# Fitting a nanobody to single-stranded DNA-binding protein

This site on single-stranded DNA-binding protein poses a mixed chemical problem: its strands expose greasy side chains that need covering, while its glycine-rich loops expose backbone that needs hydrogen-bond partners.

Target: MQQIPVDTNGATLMVATPPQPKYSNPKTQERAADRGTGELLSTLDVLFVKDGNAEVVRVAVAESAISGELPMGAPVALTGLIARPWENEFNGQKRHGISFRAVAVMAVDAGGSKNIKAA

Starting nanobody: EVQLVESGGGVVQPGRSLRLSCAASGFTLSKYLIHWVRQAPGKGLEWIGNINSGGITYYNPSLKSLVTISRDDSTNTLYLQMNSLRAEDTAIYYCARIVRDSDGGLKLYWGKGTLVTVSS

In silico complex, binder last:
């Protein structure tokens, strides 16, 4: 399976959806785990701004590799971001996409403050 | 149905301040993460900052001392206060939120923008 490293240098990354448990079977609530380490996985949505483009990507990461609280909107850093192109068939039609995995995610030192209504 | 309408742009002299507005319709602003972004002539998008549903703001570190984001829930309006404007702040300014497109994917949606020109 092809793995493509994603260069995050010079990128601005923000939490679009905070980390949520990833399930291999949502109906039984069986958790997805990293095949090599056995660690439970979570996913988050990240707004990825680089080279004048903005995209939202869903990233899987081990729960143990999430550092700090990652509320919606918070700037983050991703280490070891990898894209995996995939293709399968569903109802006789080819389908394709890209899945994303990171080694770690952490909040970055951009500061956060609560703002109330301004006059 | 979702609409974002930016206003308040214009020609201003360097060193002055300007407040931009973003009027939202078709959704309640305070329930969503809203961003301010800008695009200078011939350049790509630059993220300015955001405000989440809890009222917490985050800013681009390079702009943090020059900008303030606020929200007025009674008018469903977002604001961007910009101070000590410089020629490099000349750009089209947009407010933006993430929406789900017809294919189920997530995309950044923004309005037509408001032009700010900083010129002596």
């Amino acid at each position: 399976m092809q793995q493509i490293p994603v260069d995050t240098n010079g990128a601005t990354l923000m939490v679009a959806t905070p980390p949520q448990p990833k399930y291999s079977n949502p109906k039984t609530q069986e958790r997805a785990a990293d095949r090599g380490t056995g660690e439970l996985l979570s996913t988050l949505d990240v707004l990825f701004v680089k080279d004048g483009n903005a995209e939202v990507v869903r990233v899987a990461v081990a729960e143990s590799a999430i550092s700090g609280e990652l509320p919606m909107g918070a700037p983050v850093a991703l280490t070891g971001l990898i894209a995996r192109p995939w293709e399968n068939e569903f109802n006789g039609q080819k389908r394709h996409g890209i899945s994303f995995r990171a080694v770690a995610v952490m909040a970055v030192d951009a500061g956060g403050s609560k703002n109330i209504k301004a006059a | 149905e979702v609409q974002l309408v930016e206003s308040g742009g214009g020609v201003v002299q360097p060193g002055r301040s300007l407040r931009l507005s973003c009027a939202a319709s078709g959704f309640t602003l305070s329930k969503y993460l809203i961003h301010w972004v800008r695009q200078a002539p011939g350049k790509g998008l630059e993220w300015i900052g955001n405000i989440n549903s809890g009222g917490i703001t985050y800013y681009n570190p390079s702009l943090k001392s020059l900008v303030t984001i606020s929200r007025d829930d009674s008018t469903n309006t977002l604001y961007l206060q910009m101070n000590s404007l410089r020629a490099e702040d000349t750009a089209i300014y947009y407010c933006a939120r993430i929406v789900r497109d017809s294919d189920g994917g997530l995309k950044l949606y923004w309005g037509k923008g408001t032009l700010v020109t900083v010129s002596s």

All structures and outcomes here are computed predictions, untested by experiment. Numbering is sequential along each chain, with no antibody scheme, and mutations are always in the binder.

## CDR1, CDR2 and the target loops

The first trial changes leucine 33 to glutamine, histidine 35 to valine and asparagine 52 to methionine. Leu33 rests on target Met72 and Gly73, His35 meets target Leu47, and Asn52 hydrogen-bonds to the target's Met72 backbone. Under these mutations, the predicted interface becomes far weaker, with no reliable placement. Lost packing and a lost hydrogen bond could both contribute.

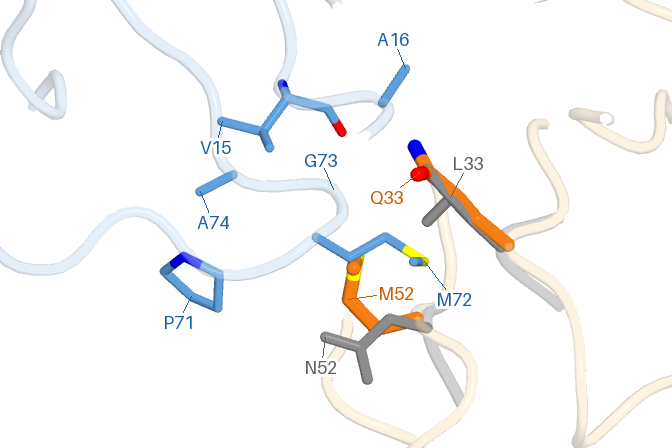
Leucine 33 to glutamine and asparagine 52 to methionine on the earlier pose, old side chains gray and new orange, near target Met72 and Gly73 in blue. Dashes in these pictures mark polar contacts in a single prediction; the text follows the consensus of the predictions, so the two can differ.

Next come threonine 57 to isoleucine and arginine 100 to lysine. Thr57 pairs backbones with target Ser113; Arg100 has no stable contact. This variant shows improved predicted binding and becomes the running best. Ile57 keeps the pairing and leans on target Ser113 and Asn115, while binder Leu45 gains a backbone bond to target Asp51. These contacts may help, but neither mutation is isolated.

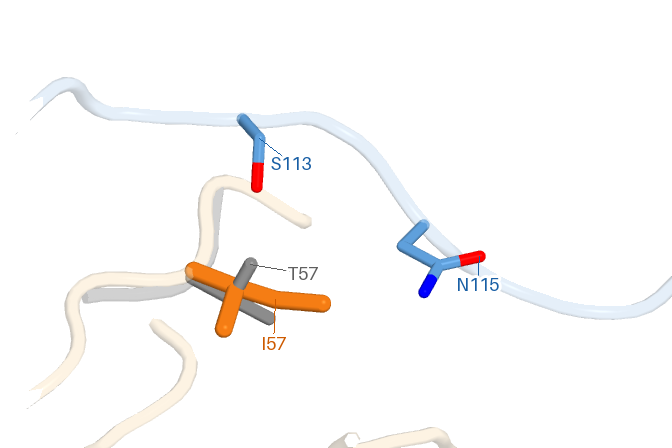
Threonine 57 to isoleucine beside target Ser113 and Asn115.

Histidine 35 to glycine and tyrosine 59 to glycine alter residues that cover target Leu47 and graze target Ser113, respectively. The computed effect on binding is strongly negative. No dependable pose emerges, perhaps because two glycines loosen the binder's strands.

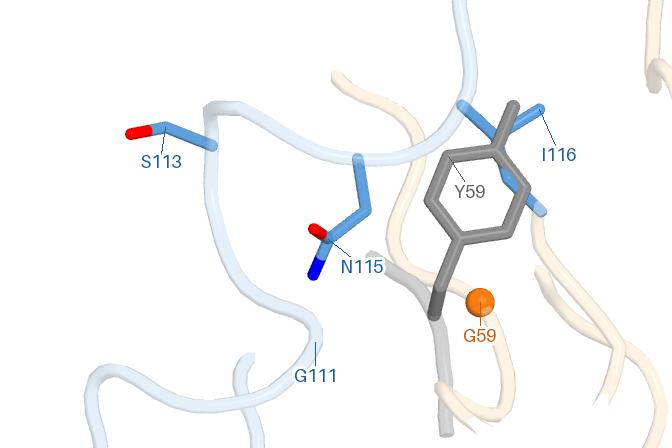
Tyrosine 59 to glycine near target Gly111 and Ser113.

Take isoleucine 57 to proline with leucine 106 to threonine. Ile57 pairs with target Ser113, and Leu106 lies against target Asp45 and Val56. The modelled grip loosens sharply, leaving the pose uncertain. Proline lacks an amide hydrogen, which may disrupt the pairing, and threonine offers less nonpolar surface.

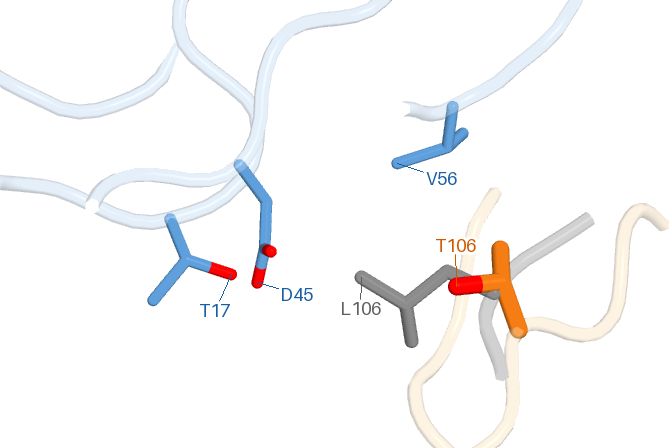
Leucine 106 to threonine on the earlier pose, near target Asp45 and Val56.

## CDR3 and the target strands

Another trial combines tyrosine 59 to threonine, at the edge of target Ser113, with leucine 106 to phenylalanine, over target Asp45 and Val56. With this pair, predicted binding weakens greatly. The complex is unresolved, but a rigid ring may fit poorly where leucine sits.

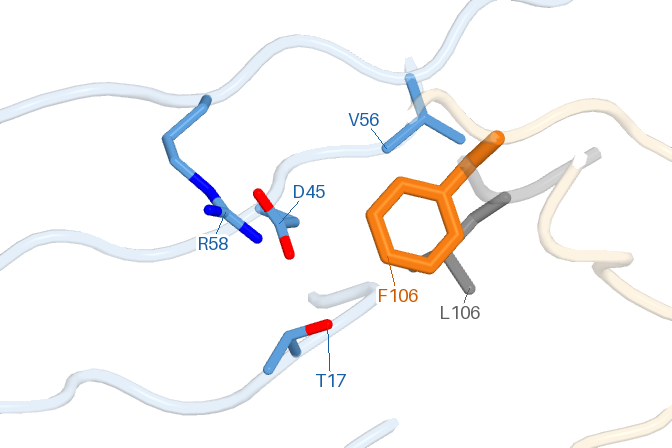
Leucine 106 to phenylalanine near target Asp45, Val56 and Arg58.

Asparagine 50 to glutamine accompanies leucine 106 to glutamine. Asn50 hydrogen-bonds to the target's Gly73 backbone, while Leu106 covers target Val56. When it comes to these glutamines, expected binding gets much worse, with no settled pose. Plausibly, one overshoots a backbone partner and the other puts an amide on a greasy surface.

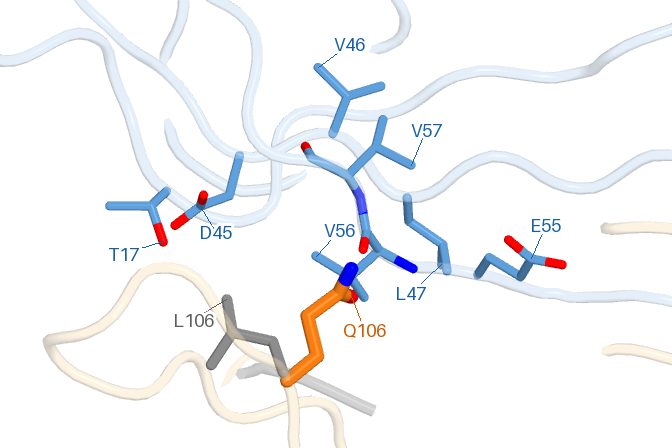
Leucine 106 to glutamine on the earlier pose, near target Asp45 and Val56.

## Around target Gly73 and Pro75

Now consider glycine 55 to lysine, isoleucine 57 to threonine and tyrosine 58 to valine. Gly55 skims target Ser113 through Asn115, Ile57 pairs with target Ser113, and Tyr58 spans target Gly73, Ala74, Pro75 and Gly112. The computed interface becomes far weaker and cannot be placed reliably. Thr57 is tolerated in the starting design, so suspicion falls on the other two.

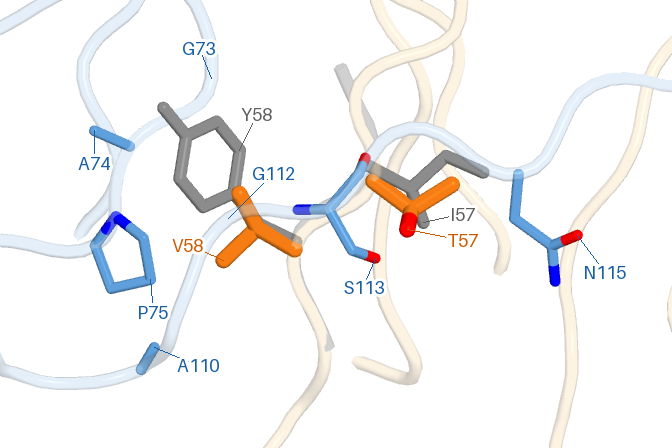
Tyrosine 58 to valine and isoleucine 57 to threonine on the earlier pose, near target Pro75 and Ser113.

Asparagine 52 to glutamine, glycine 55 to proline and leucine 108 to phenylalanine follow. The originals bond to target Met72, brush target Lys114 and cover target Leu47, respectively. The variant shows greatly reduced predicted binding and no trustworthy pose. A strained turn or extra bulk could be responsible.

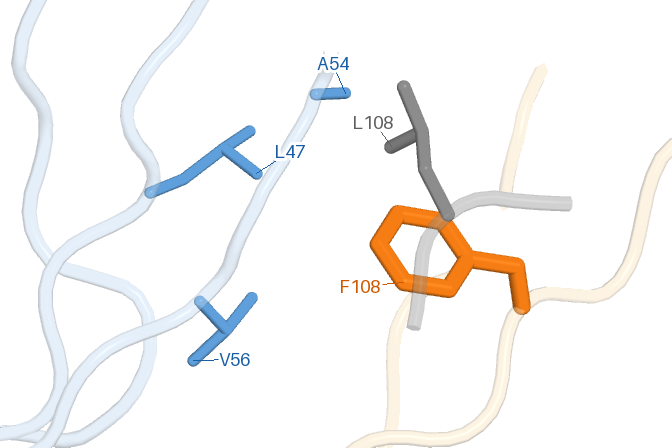
Leucine 108 to phenylalanine near target Leu47, Ala54 and Val56.

The next trial changes leucine 33 to glutamine, isoleucine 51 to tyrosine and tyrosine 58 to serine. Leu33 and Tyr58 both meet target Gly73; Ile51 has no consistent contact. The modelled effect is heavily negative, and the placement is unclear. Two polar replacements probably strip packing from the target loop.

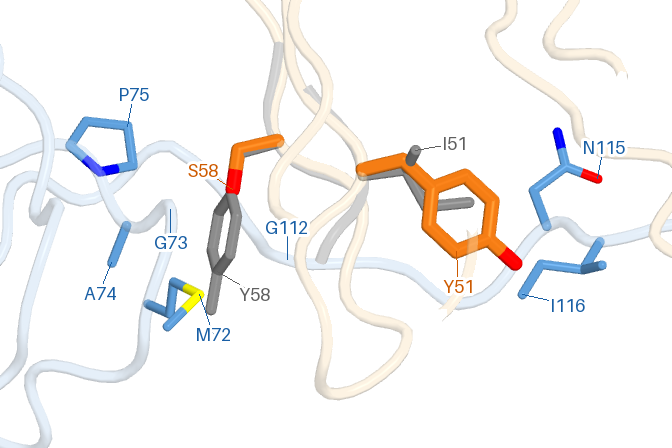
Tyrosine 58 to serine and isoleucine 51 to tyrosine on the earlier pose, near target Gly73 and Pro75.

Histidine 35 to proline and tyrosine 58 to isoleucine replace contacts with target Leu47 and the target's Pro75 loop. The predicted grip loosens drastically, without a clear pose. Proline may distort the binder's strand, and isoleucine lacks tyrosine's flat face.

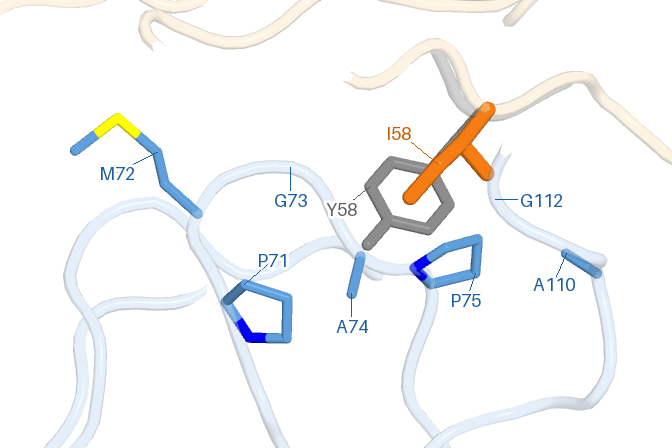
Tyrosine 58 to isoleucine on the earlier pose, near target Ala74 and Pro75.

Then come leucine 33 to isoleucine, glycine 55 to tyrosine and tyrosine 58 to leucine, at positions beside target Met72, Lys114 and Pro75, respectively. With these, computed binding weakens severely and no convincing pose remains. Shape may matter here as much as hydrophobicity.

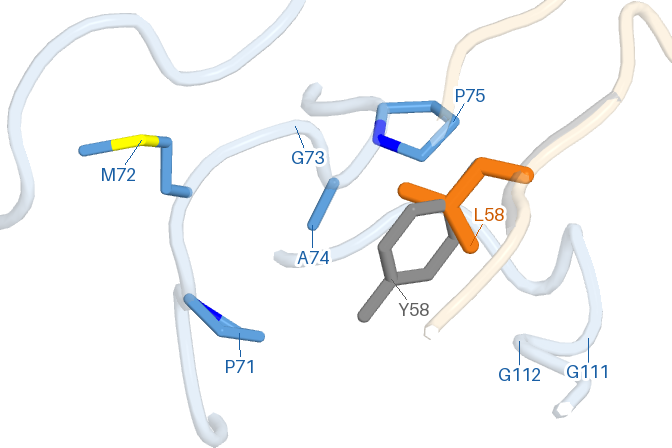
Tyrosine 58 to leucine on the earlier pose, near target Pro75 and Gly112.

Tyrosine 58 to phenylalanine is paired with leucine 106 to isoleucine. Tyr58 bridges target Pro75 and Gly112; Leu106 meets target Asp45 and Val56. Here, predicted binding gets worse. Phe58 keeps the ring's contacts and adds target Pro71 and Gly111, but Ile106 misses target Asp45. Binder Leu45 and Ile98 also lose target Val49 and Val56, respectively, suggesting poorer seating on the strands.

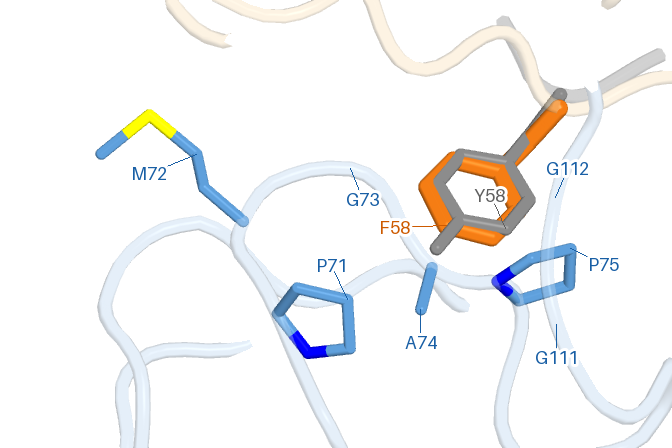
Tyrosine 58 to phenylalanine among target Pro71, Pro75 and Gly112.

Asparagine 50 to glycine now joins tyrosine 58 to phenylalanine; both originals touch target Gly73. Under this combination, the modelled interface becomes far weaker, with no secure pose. Since Phe58 docks in the previous trial, losing Asn50's hydrogen bond is the likelier cause.

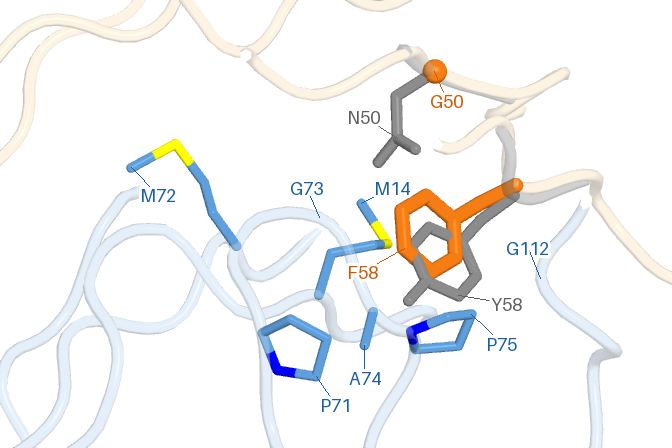
Tyrosine 58 to phenylalanine and asparagine 50 to glycine on the earlier pose, near target Gly73 and Pro75.

## The rim and the target's tail

Tyrosine 32 to histidine and glycine 105 to arginine change residues with no persistent target contact. The variant shows improved computed binding, and both mutations enter the running best. Neither new residue makes a lasting contact, so the contacts do not explain the gain.

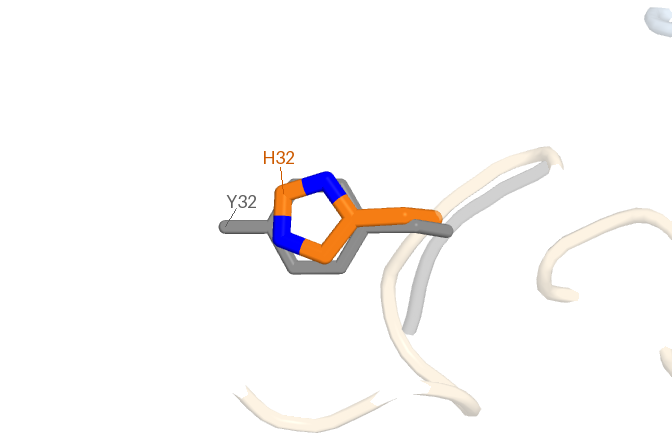
Tyrosine 32 to histidine, with no target residue close enough to draw.

Next are asparagine 52 to tryptophan, isoleucine 57 to threonine and leucine 106 to lysine, whose originals engage target Met72, Ser113 and Val56, respectively. The expected effect is strongly negative, with the pose undetermined. Tryptophan may crowd the loop, and lysine may suit the valine poorly despite nearby target Asp45.

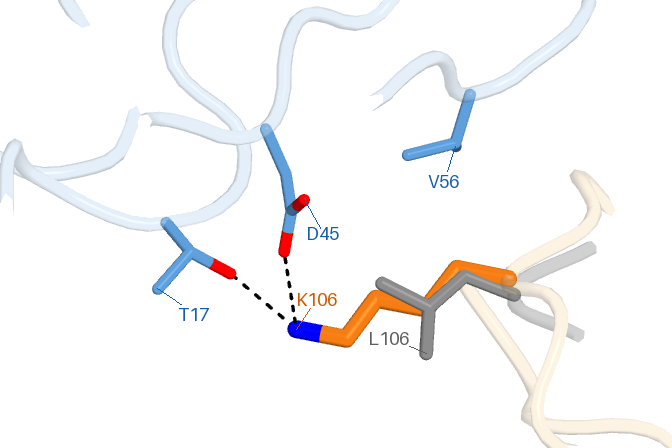
Leucine 106 to lysine near target Asp45 and Val56.

Isoleucine 57 to tryptophan and leucine 106 to glycine alter the packing on target Ser113 and Asn115, and on target Asp45 and Val56. The predicted grip loosens greatly, and no firm pose appears. Glycine probably leaves the valine uncovered, while tryptophan may crowd the tail.

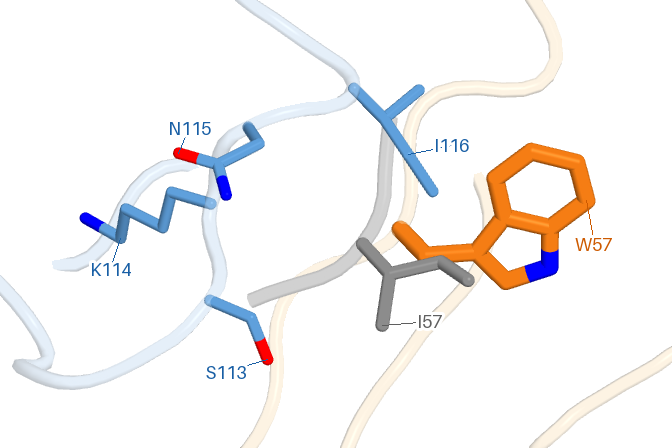
Isoleucine 57 to tryptophan beside target Ser113 and Asn115.

## CDR2 and the base of CDR3

Tyrosine 58 to valine comes with isoleucine 98 to methionine. Tyr58 covers the target's Pro75 loop; Ile98 touches target Ala16 and Val56. With both, modelled binding weakens sharply, leaving no reliable arrangement. The missing ring is again a plausible cause.

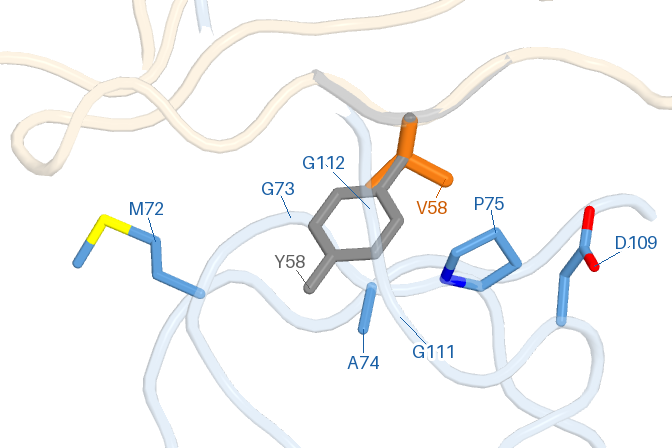
Tyrosine 58 to valine on the earlier pose, near target Pro75 and Gly112.

Consider glycine 54 to glutamate, isoleucine 57 to threonine and isoleucine 98 to threonine. Gly54 has no regular partner, Ile57 lies along target Ser113 and Asn115, and Ile98 meets target Ala16 and Val56. For this trio, predicted binding gets better, giving a new running best. Thr57 keeps the backbone pairing and adds hydrogen bonds to target Ser113's backbone and side chain. Glu54 only grazes target Lys114, as Thr98 does target Val56. The binder's Ile69 backbone bonds to target Asn115, and binder Leu108 reaches target Ala54. Better polar pairing may outweigh the lost packing, though the credit cannot be divided.

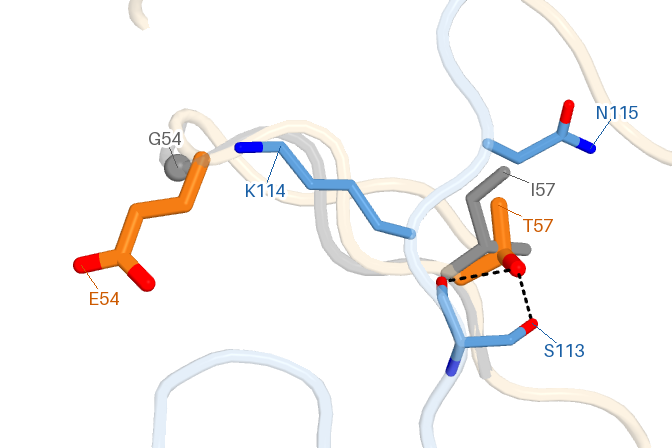
Isoleucine 57 to threonine and glycine 54 to glutamate beside target Ser113, Lys114 and Asn115.

Asparagine 50 to glutamine and tyrosine 58 to glutamine change the hydrogen bond to target Gly73 and the ring over target Pro75. The computed interface becomes far weaker, with no credible pose. Altered reach and lost aromatic packing probably both count.

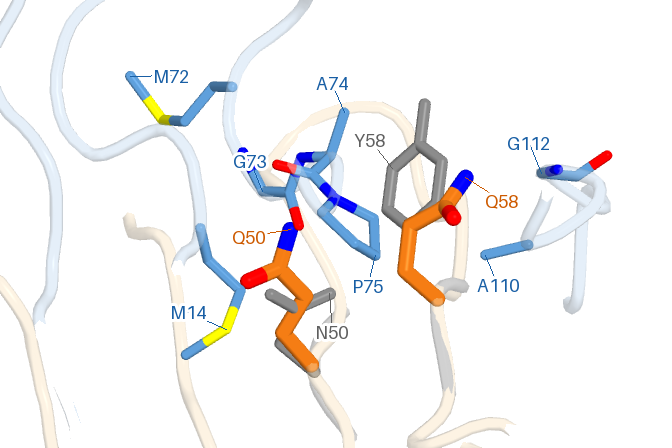
Tyrosine 58 to glutamine and asparagine 50 to glutamine on the earlier pose, near target Gly73 and Pro75.

## The whole interface

The overall best carries His32, Glu54, Thr98, Lys100 and Arg105, with position 57 back at threonine. It is predicted to bind far better than the start, with moderate confidence in its interface.

Final nanobody: EVQLVESGGGVVQPGRSLRLSCAASGFTLSKHLIHWVRQAPGKGLEWIGNINSEGITYYNPSLKSLVTISRDDSTNTLYLQMNSLRAEDTAIYYCARTVKDSDGRLKLYWGKGTLVTVSS

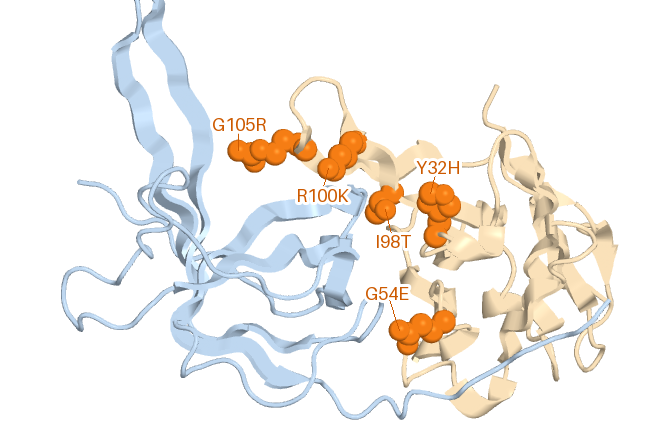
The final complex, target pale blue and binder pale orange, with side chains that differ from the start as orange spheres.

The predictions favor an aromatic ring at binder position 58 over target Pro75, supported by leucine at 33 and short amides at 50 and 52 that reach the target's Gly73 and Met72 backbone. Along the target's tail, they favor backbone pairing from binder Gly55 and position 57, where threonine and isoleucine both fit. On the strands, they favor binder Leu106 over target Val56, binder His35 and Leu108 over target Leu47, and framework Trp47 against target Thr12 and Met14. Framework Leu45 adds a backbone bond to target Asp51.

They disfavor removing the ring at 58, lengthening the asparagines, replacing Leu33, His35 or Leu106, and putting proline into contacting segments. Because every trial combines mutations, these are patterns across variants, and no single residue's contribution is established.